# Supplementary Note: Stepwise Mutation of a Nanobody Against a DUF2059 Domain-Containing Protein

Target, DUF2059 domain-containing protein from Gammaproteobacteria (possibly one domain of it): MKPAASSLRWWLALALALVCMHAAAREPSDADIEKLLAASRAQSMLSALIPQMEAMQRQQFEQVMSGKDLTAEQRQEVERIQAKTSEIVRRSLSWEEMRPLYIDVYKKTFTRDDVRAITKFYESSAGKSLLDKTPLLMQNLMAAVQLKMGPMLEELQAEIQAASEQPAPAPPVSPPQKRRKR

Starting nanobody (VHH), numbered sequentially along the chain: QVQLVESGGGLVQAGGSLRLSCAASGATSSLIHMTWFRQAPGKEREFVAAVYLSDGTTTYLPSVKGRFTISRDNAKNTVYLQMSSLKPEDTAVYYCGGFGPSSTGGGGFAWYWGQGTQVTVSS

The two are predicted to dock like this:
Amino acid sequence: MKPAASSLRWWLALALALVCMHAAAREPSDADIEKLLAASRAQSMLSALIPQMEAMQRQQFEQVMSGKDLTAEQRQEVERIQAKTSEIVRRSLSWEEMRPLYIDVYKKTFTRDDVRAITKFYESSAGKSLLDKTPLLMQNLMAAVQLKMGPMLEELQAEIQAASEQPAPAPPVSPPQKRRKR
Amino acid sequence: QVQLVESGGGLVQAGGSLRLSCAASGATSSLIHMTWFRQAPGKEREFVAAVYLSDGTTTYLPSVKGRFTISRDNAKNTVYLQMSSLKPEDTAVYYCGGFGPSSTGGGGFAWYWGQGTQVTVSS
Repeated sequence: MKPAASSLRWWLALALALVCMHAAAREPSDADIEKLLAASRAQSMLSALIPQMEAMQRQQFEQVMSGKDLTAEQRQEVERIQAKTSEIVRRSLSWEEMRPLYIDVYKKTFTRDDVRAITKFYESSAGKSLLDKTPLLMQNLMAAVQLKMGPMLEELQAEIQAASEQPAPAPPVSPPQKRRKR
Repeated sequence: QVQLVESGGGLVQAGGSLRLSCAASGATSSLIHMTWFRQAPGKEREFVAAVYLSDGTTTYLPSVKGRFTISRDNAKNTVYLQMSSLKPEDTAVYYCGGFGPSSTGGGGFAWYWGQGTQVTVSS
């Protein structure tokens, strides 16, 4: 074995080991991710989503039931359905069930350097301010969306009313074609 | 995406029985409950019965309790409505609905509907 060939194999093995070691050093550890999840208040943010999810499912159900003329007995059954659905939502979104999914998704999404840099951000004064204000931001965004949707629904109803003044009423705007919604 | 197909409607004499079927296909594992609704001519849609897919819990419109039974066969992804002691007042189009997370993203919920099946109860 020539000294140059032996040296080349050794340097190639070292370079491969450095590449493998560099690649391994780029993956975040579970400990790195746990620190990021704590700094970003992931558990609290998940828990804050549950009332929003419950409100959204309640709104969807009310639209289906037409809502206006429920008897007391029908209202009681609607409340039983809503309570049962809320229980399922809360259980499915528990931190115990969601934490392993968070760790797996974060490992697949971020490098080790990413996780450490983002953790440092959330521990900074700017990061803490963002975290403190995010619940209010989400409330304000939801309110703005609702305000915007009100005029859209009024426009749609006006278009439907205008169409019903014709000899053959047009279908509701929602099923014109399968391609897209307006 | 969830697709629902109803079957089993028809014409029956008062006091008779029918079994409606609702076959679900697609992303059915995410559904929370499946529900039967009905709408009679000139009337608003009303809830009839629901079954929760996680534990089999059922609920009923008070006027159909004891006459109608909702059940499911998870192996076939099918929900049934067994209707007995049928009355002319039960005449309606019966719709199967599924409720669960929306497939369009954004973290919302959606209803999925079948086309409906006509039930006519003659006196």

Nothing here was tested in the laboratory; the structures and every effect on binding are model predictions.

## Step 1. S54D + G107S + G108W

With S54D + G107S + G108W introduced into the starting nanobody, the predicted affinity of the binder for the target rose. In CDR2, S54 had made only light contact with target I88; D54 formed salt bridges with target K84 and R91. In CDR3, G107 and G108 had each brushed target M56. W108 now packed against M53 and M56, while S107 still made only slight contact, with M56 and Q60. Elsewhere, I32 lost its packing on T85, and T59 lost a hydrogen bond to E77. An acid facing two basic residues and a large aromatic among methionines are both plausible contributors, but the three mutations were not separated. All three entered the working design.

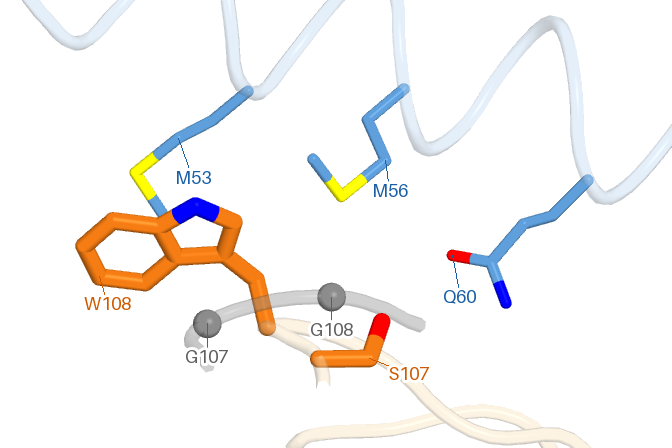
Close-up of G108W and G107S, with the old side chains gray, the new ones orange, and target residues M53, M56 and Q60 blue. Dashes in these pictures mark polar contacts in a single prediction; the text follows the consensus of the predictions, so the two can differ.

## Step 2. F99D

With F99D, predicted binding weakened severely. F99, in CDR3, had packed on target Q57, Q60 and T85. For D99 the model returned no pose it could trust, so the new contacts cannot be described. The likely problem is that a small, charged side chain cannot replace the packing surface of an aromatic ring. The working design kept F99.

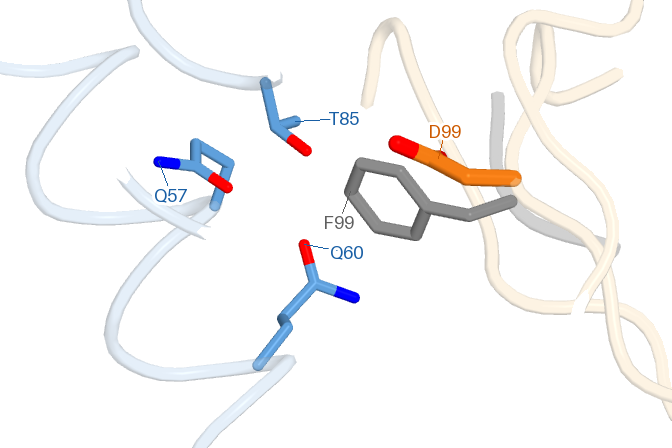
Close-up of F99D, laid onto the earlier design's pose, with target residues Q57, Q60 and T85.

## Step 3. D55E

Record for D55E. Predicted outcome: large loss of affinity. D55, in CDR2, had formed a salt bridge with target K84. Glutamate carries the same negative charge on a side chain one carbon longer, yet the complex could no longer be placed with confidence. Charge alone therefore does not account for the result; the extra length was probably poorly tolerated. D55 was retained.

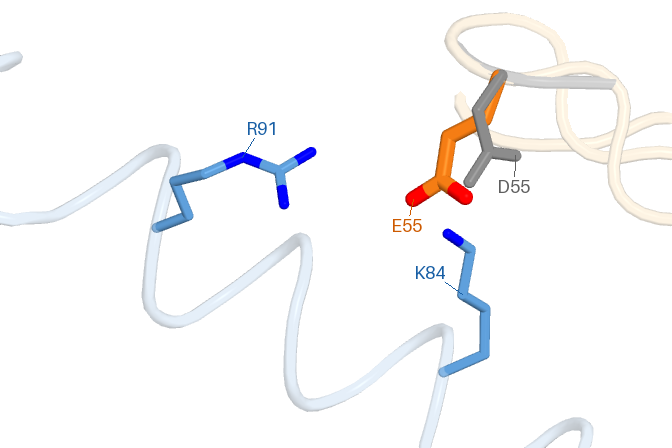
Close-up of D55E, laid onto the earlier design's pose, with target residues K84 and R91.

## Step 4. H33F

Modelling of H33F against the target placed it above the working design. H33, in CDR1, had made only slight contact with target T85, whereas F33 packed on F61. Neighboring contacts changed too: I32 packed on T85 again, F99 reached F61, and S107 gained a hydrogen bond to Q60. In exchange, E44 lost its packing on S66, and the backbone of F109 lost a hydrogen bond to Q60. The gain probably reflects a nonpolar aromatic ring suiting the target's own phenylalanine better than histidine did. F33 was carried forward.

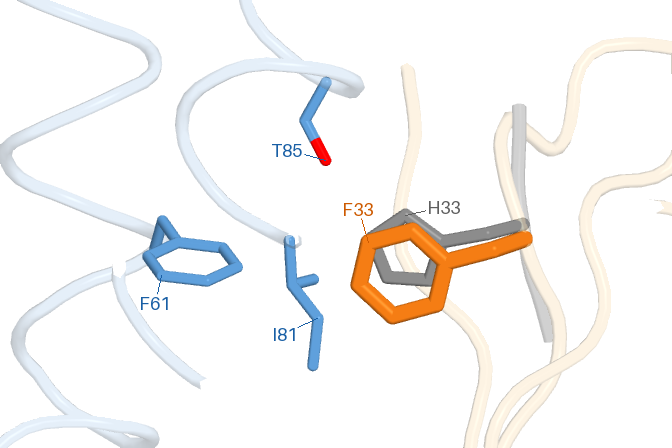
Close-up of H33F, with target residues F61, I81 and T85.

## Step 5. F109L

Record — substitution F109L; predicted standing against the working design: underperformed it. F109, in CDR3, had packed on target M53, M56, Q57, Q60 and V89. L109 packed only on Q57, although its backbone made a hydrogen bond to Q60. W108 gained contact with V89, but F99 lost its packing on F61. Leucine is hydrophobic too, so the likelier shortfall is its smaller, non-aromatic surface. The mutation was not kept.

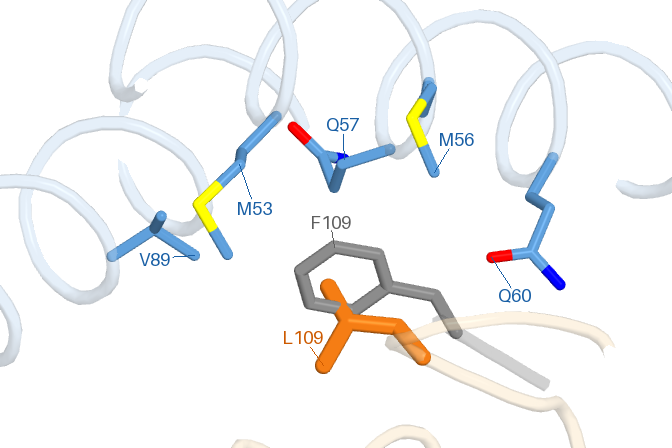
Close-up of F109L, with target residues M53, M56, Q57, Q60 and V89.

## Step 6. I32W

I'd call I32W a clear loser for predicted binding to the target, by a large margin. I32, in CDR1, had packed on target T85 and I88; W32 packed on I88 and V89 instead. F33 gained T85 and P62 gained E77, while T57 lost its packing on K84 and S107 its hydrogen bond to Q60. These exchanges look too modest to explain so large a drop. Tryptophan's bulk may have been a poor fit, but that remains a guess. The working design kept I32.

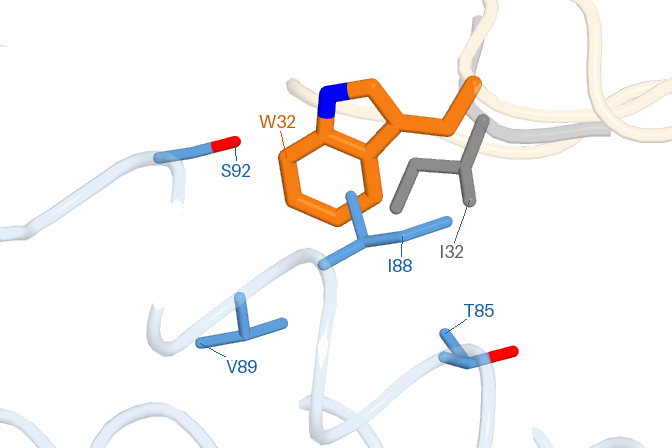
Close-up of I32W, with target residues T85, I88, V89 and S92.

## Step 7. Y52F + F99N + S107G

With Y52F + F99N + S107G introduced, the predicted affinity of the binder for the target fell. Y52, in CDR2, had made hydrogen bonds to the backbone of target I81 and to T85, and had packed on K84 and I88. F52 gave up both hydrogen bonds but packed on I81, K84 and I88. In CDR3, F99 had packed on Q57, Q60, F61 and T85; N99 kept only a hydrogen bond to Q57. S107 had a hydrogen bond to Q60, and G107 had no steady contact. The binder also shifted on the target. F33 gained I81 and D54 a salt bridge with K84, but F109 lost its packing on M56 and Q60. The lost aromatic surface at position 99 is a reasonable suspect, though the set does not isolate it. None of the three was adopted.

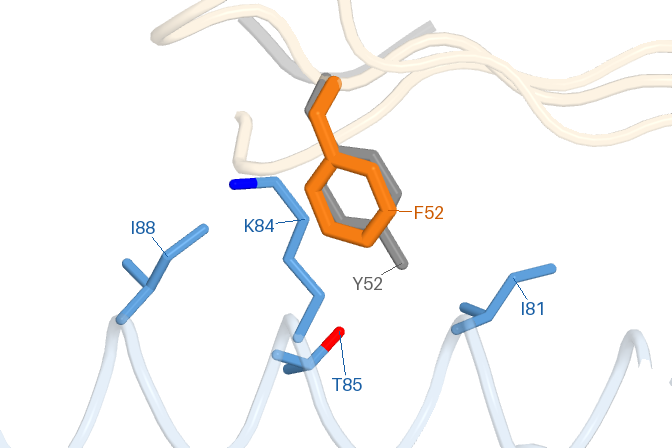
Close-up of Y52F, with target residues I81, K84, T85 and I88.

## Step 8. D55A

With D55A, predicted binding weakened severely. The salt bridge from D55 to target K84 had no possible replacement, since alanine is small and uncharged. The model again gave no dependable placement of the binder. Loss of the negative charge opposite a lysine is the simplest explanation. D55 stayed in the working design.

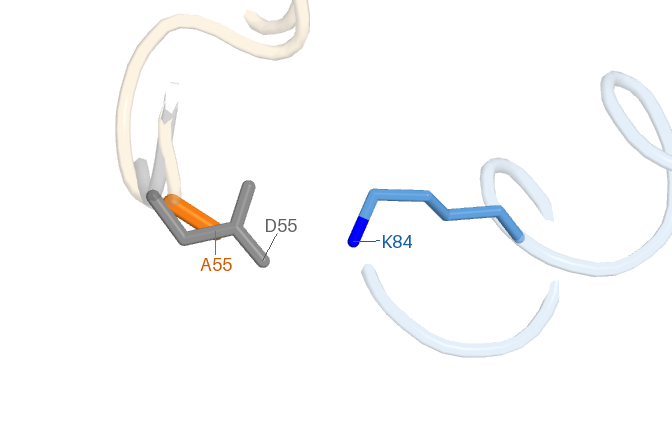
Close-up of D55A, laid onto the earlier design's pose, with target residue K84.

## Step 9. Y52H

Record for Y52H. Predicted outcome: large loss of affinity. In the working design, Y52 still packed on target K84 and I88 and made hydrogen bonds to T85 and the backbone of I81. With H52, no reliable pose emerged, so it is unknown which of these contacts survived. Histidine is smaller and more polar than tyrosine, and probably covered this partly hydrophobic patch less well. Y52 was retained.

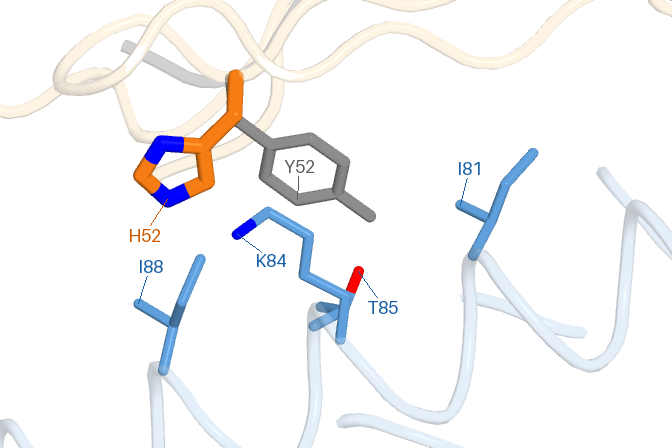
Close-up of Y52H, laid onto the earlier design's pose, with target residues I81, K84, T85 and I88.

## Step 10. Y52F

Modelling of Y52F against the target placed it above the working design. The mutation removed the hydroxyl of Y52, and with it the hydrogen bonds to target T85 and the backbone of I81. F52 nevertheless packed on I81, K84, T85 and I88. F33 added packing on I81, D54 a salt bridge with K84, and T59 packing on E77. The inference is that a nonpolar aromatic ring suits this patch and that the hydroxyl was dispensable. It also suggests that the fall in step 7 came from the CDR3 mutations in that set, not from Y52F by itself. F52 joined the working design.

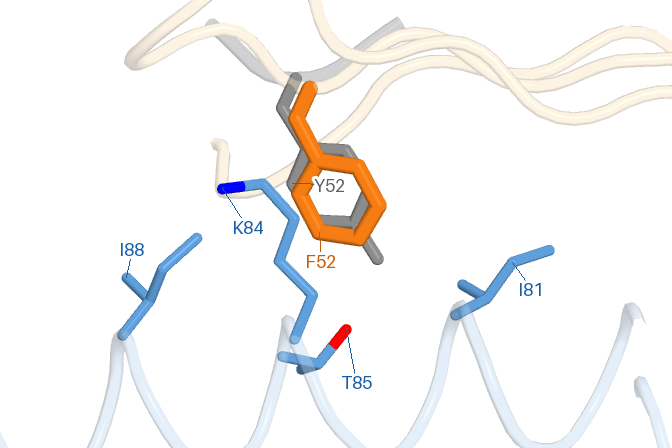
Close-up of Y52F, with target residues I81, K84, T85 and I88.

## Step 11. D55K + F109I + A110L

Record — substitution set D55K + F109I + A110L; predicted standing against the working design: underperformed it by a wide margin. D55 had held its salt bridge with target K84, F109 had packed on M53, M56, Q57, Q60 and V89, and A110 had lightly touched Q60. No trustworthy pose was obtained for the triple mutant. K55 would place a positive charge where the partner is also positive, a probable source of repulsion, but the shares of the three mutations cannot be divided. All were dropped.

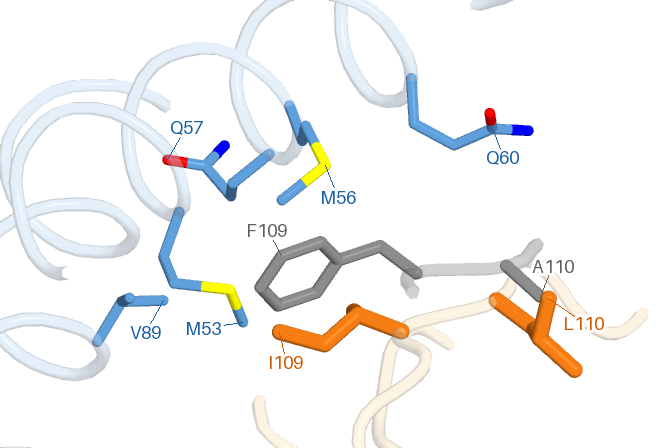
Close-up of F109I and A110L, laid onto the earlier design's pose, with target residues M53, M56, Q57, Q60 and V89.

## Step 12. F52P + F99H + W111F

I'd call F52P + F99H + W111F a heavy loser for predicted binding to the target. F52 had packed on target I81, K84, T85 and I88, and F99 on Q57, Q60, F61 and T85. W111, in CDR3, had packed on Q60, F61, V64 and M65 and made a hydrogen bond to the backbone of Q60. The model could not settle on a pose for the mutant. All three changes reduced aromatic surface or size at contact positions, which probably hurt collectively; no single one can be blamed. The working design was unchanged.

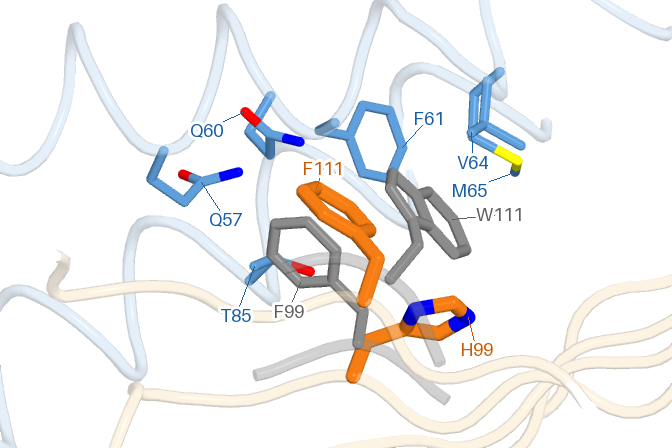
Close-up of W111F and F99H, laid onto the earlier design's pose, with target residues Q57, Q60, F61, V64, M65 and T85.

## Step 13. I32M + D55Y + F99I

With I32M + D55Y + F99I introduced, the predicted affinity of the binder for the target fell sharply. I32 had packed on target T85 and I88, D55 had paired with K84, and F99 had packed on Q57, Q60, F61 and T85. The mutant's placement was too uncertain to read contacts from. D55Y removed the negative charge facing K84, which is a likely contributor given steps 3 and 8, but the other two mutations may have added to the loss. None was carried forward.

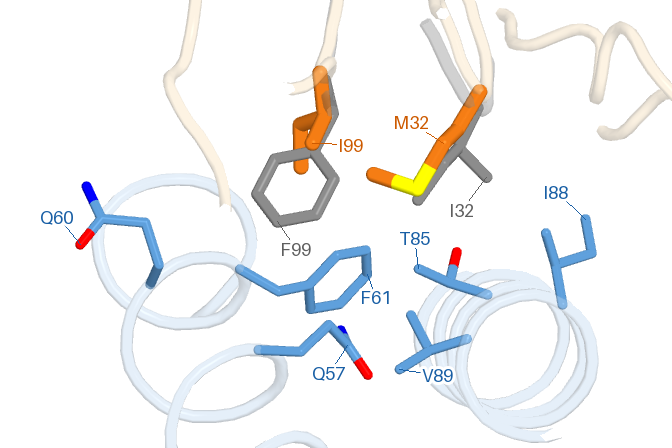
Close-up of F99I and I32M, laid onto the earlier design's pose, with target residues Q57, Q60, F61, T85, I88 and V89.

## Step 14. F33S

With F33S, predicted binding weakened. F33 had packed on target F61 and I81; S33 made no lasting contact with the target. E44 gained a hydrogen bond to the backbone of K68 and P62 gained packing on E77, while T57 lost its packing on K84. Serine is small and polar, so it probably could not fill the place of the aromatic ring between two hydrophobic residues. F33 was kept.

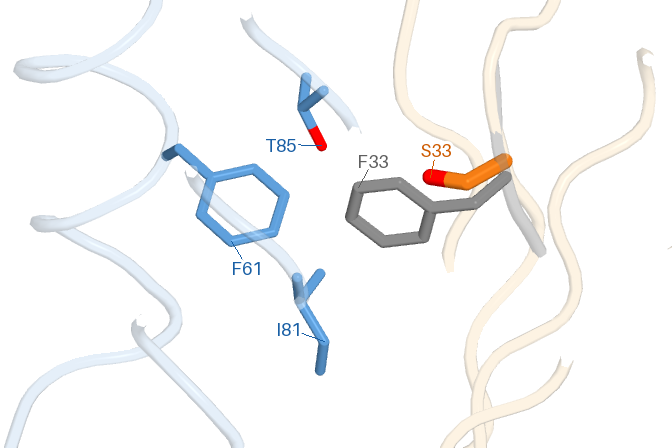
Close-up of F33S, with target residues F61, I81 and T85.

## Step 15. I32F + S107G + W111Y

Record for I32F + S107G + W111Y. Predicted outcome: loss of affinity. F32 held the packing of I32 on target T85 and I88 and added V89. S107 had only skimmed Q60, and G107 had no steady contact. W111 had packed on Q60, F61, V64 and M65, with a hydrogen bond to the backbone of Q60; Y111 kept only F61 and V64. The pose moved as well, and F99 lost its packing on F61. The smaller ring at position 111 may explain part of the decline, but the set leaves this unproven. The working design stood.

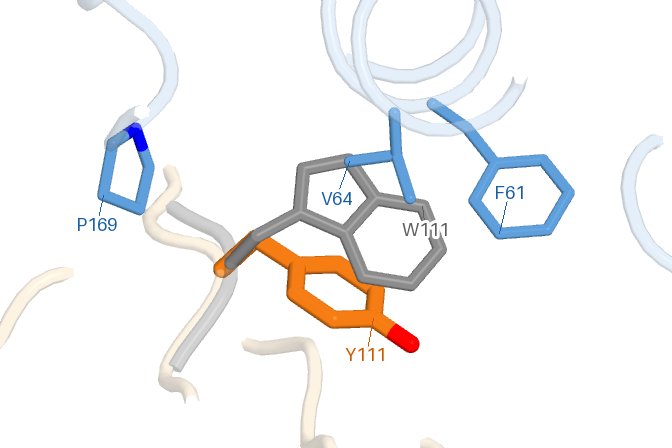
Close-up of W111Y, with the old binder laid onto the new pose and target residues F61, V64 and P169.

## Step 16. D54V + W108G + W111Y

Modelling of D54V + W108G + W111Y against the target placed it below the working design. D54 had formed salt bridges with target K84 and R91 and packed on I88; V54 only grazed I88. W108 had packed on M53 and M56, whereas G108 barely met M56. Y111 kept V64 and M65 but lost W111's packing on Q60 and F61 and its hydrogen bond to the backbone of Q60. Loss of charge at position 54 and of aromatic bulk at 108 and 111 probably all counted, in unknown proportions. The three mutations were rejected.

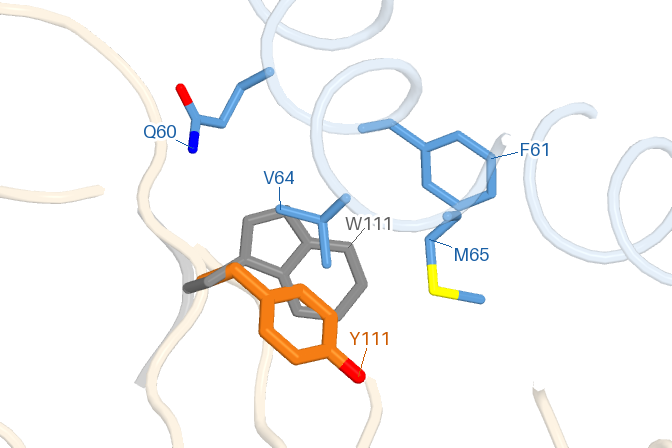
Close-up of W111Y, with target residues Q60, F61, V64 and M65.

## Step 17. A50L

Record — substitution A50L; predicted standing against the working design: matched it. A50, in CDR2, had touched target I81 only lightly, and L50 packed on it properly. At the same time, F33 lost its own packing on I81. One hydrophobic contact apparently replaced another, which would fit the absence of a net change. A50 was left in place.

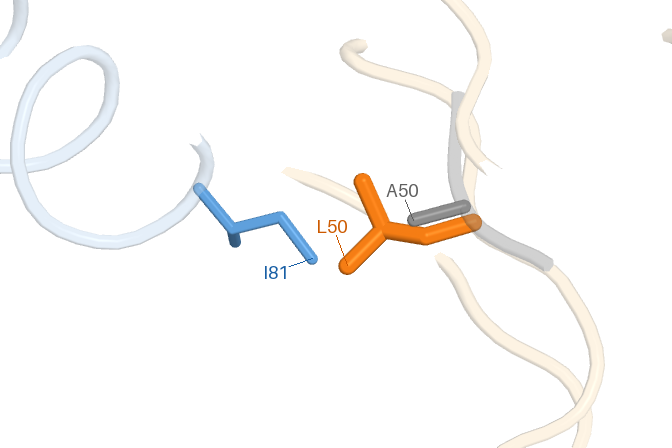
Close-up of A50L, with target residue I81.

## Step 18. D55Q

I'd call D55Q a heavy loser for predicted binding to the target. D55 had retained its salt bridge with target K84. Glutamine is longer and uncharged, and the model found no pose worth relying on. Losing the charge is the probable cause, possibly compounded by the added length. D55 was kept, and the working design from step 10 became the final one.

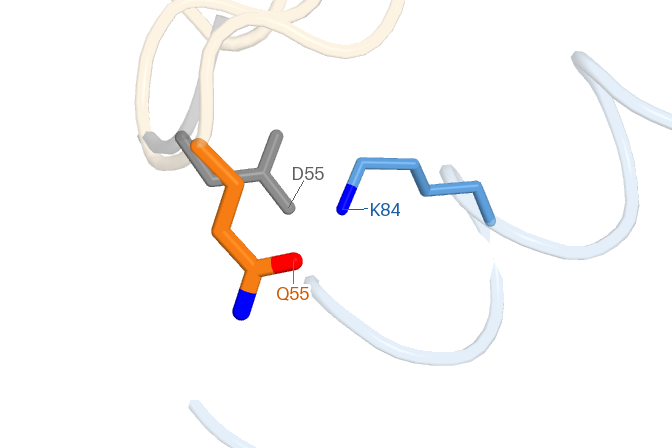
Close-up of D55Q, laid onto the earlier design's pose, with target residue K84.

## Final design

The best design carried H33F, Y52F, S54D, G107S and G108W, and was predicted to bind far better than the starting nanobody.

Final nanobody sequence: QVQLVESGGGLVQAGGSLRLSCAASGATSSLIFMTWFRQAPGKEREFVAAVFLDDGTTTYLPSVKGRFTISRDNAKNTVYLQMSSLKPEDTAVYYCGGFGPSSTGGSWFAWYWGQGTQVTVSS

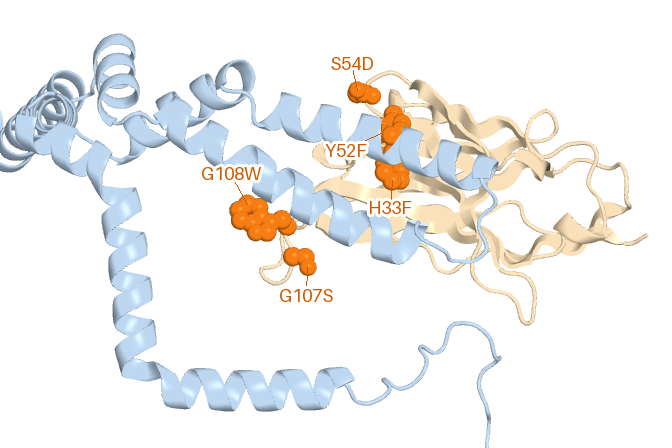
The whole final complex, with the target pale blue, the binder pale orange, and the side chains that differ from the start shown as orange spheres.

## What this target wants from a binder

The predictions favor a binder that lays aromatic side chains over the target's helices and places acids opposite its basic residues.

The strictest requirement was aspartate at position 55, facing target K84. Glutamate, alanine and glutamine each cost a great deal alone, and lysine and tyrosine appeared only in sets that failed badly. Both the negative charge and the short side chain seem to matter. Aspartate at 54, near K84 and R91, also looks favorable, but it was only ever gained or lost alongside other mutations.

At positions 33 and 52, the predictions favor phenylalanine. It outdid histidine and serine at 33, and tyrosine at 52, where histidine was much worse. These rings meet target F61, I81, K84, T85 and I88. Hydrogen bonds at 52 proved less valuable than a nonpolar ring.

In CDR3, phenylalanine is the side chain to keep at 99 and 109: aspartate at 99 was severely damaging and leucine at 109 was harmful, each tested alone. Tryptophan at 108, over M53 and M56, and at 111, over Q60, F61, V64 and M65, is supported only by combined mutations. Isoleucine at 32 is best left alone; tryptophan there was far worse, while phenylalanine and methionine were tried only in losing sets. Position 50 seems tolerant, since leucine matched alanine.

What to avoid, on these predictions, is a lost or lengthened acid at 55, and small or polar replacements for the aromatic residues at the interface. The framework contacts, including F37, F47 and W113, were never varied, so their importance remains untested.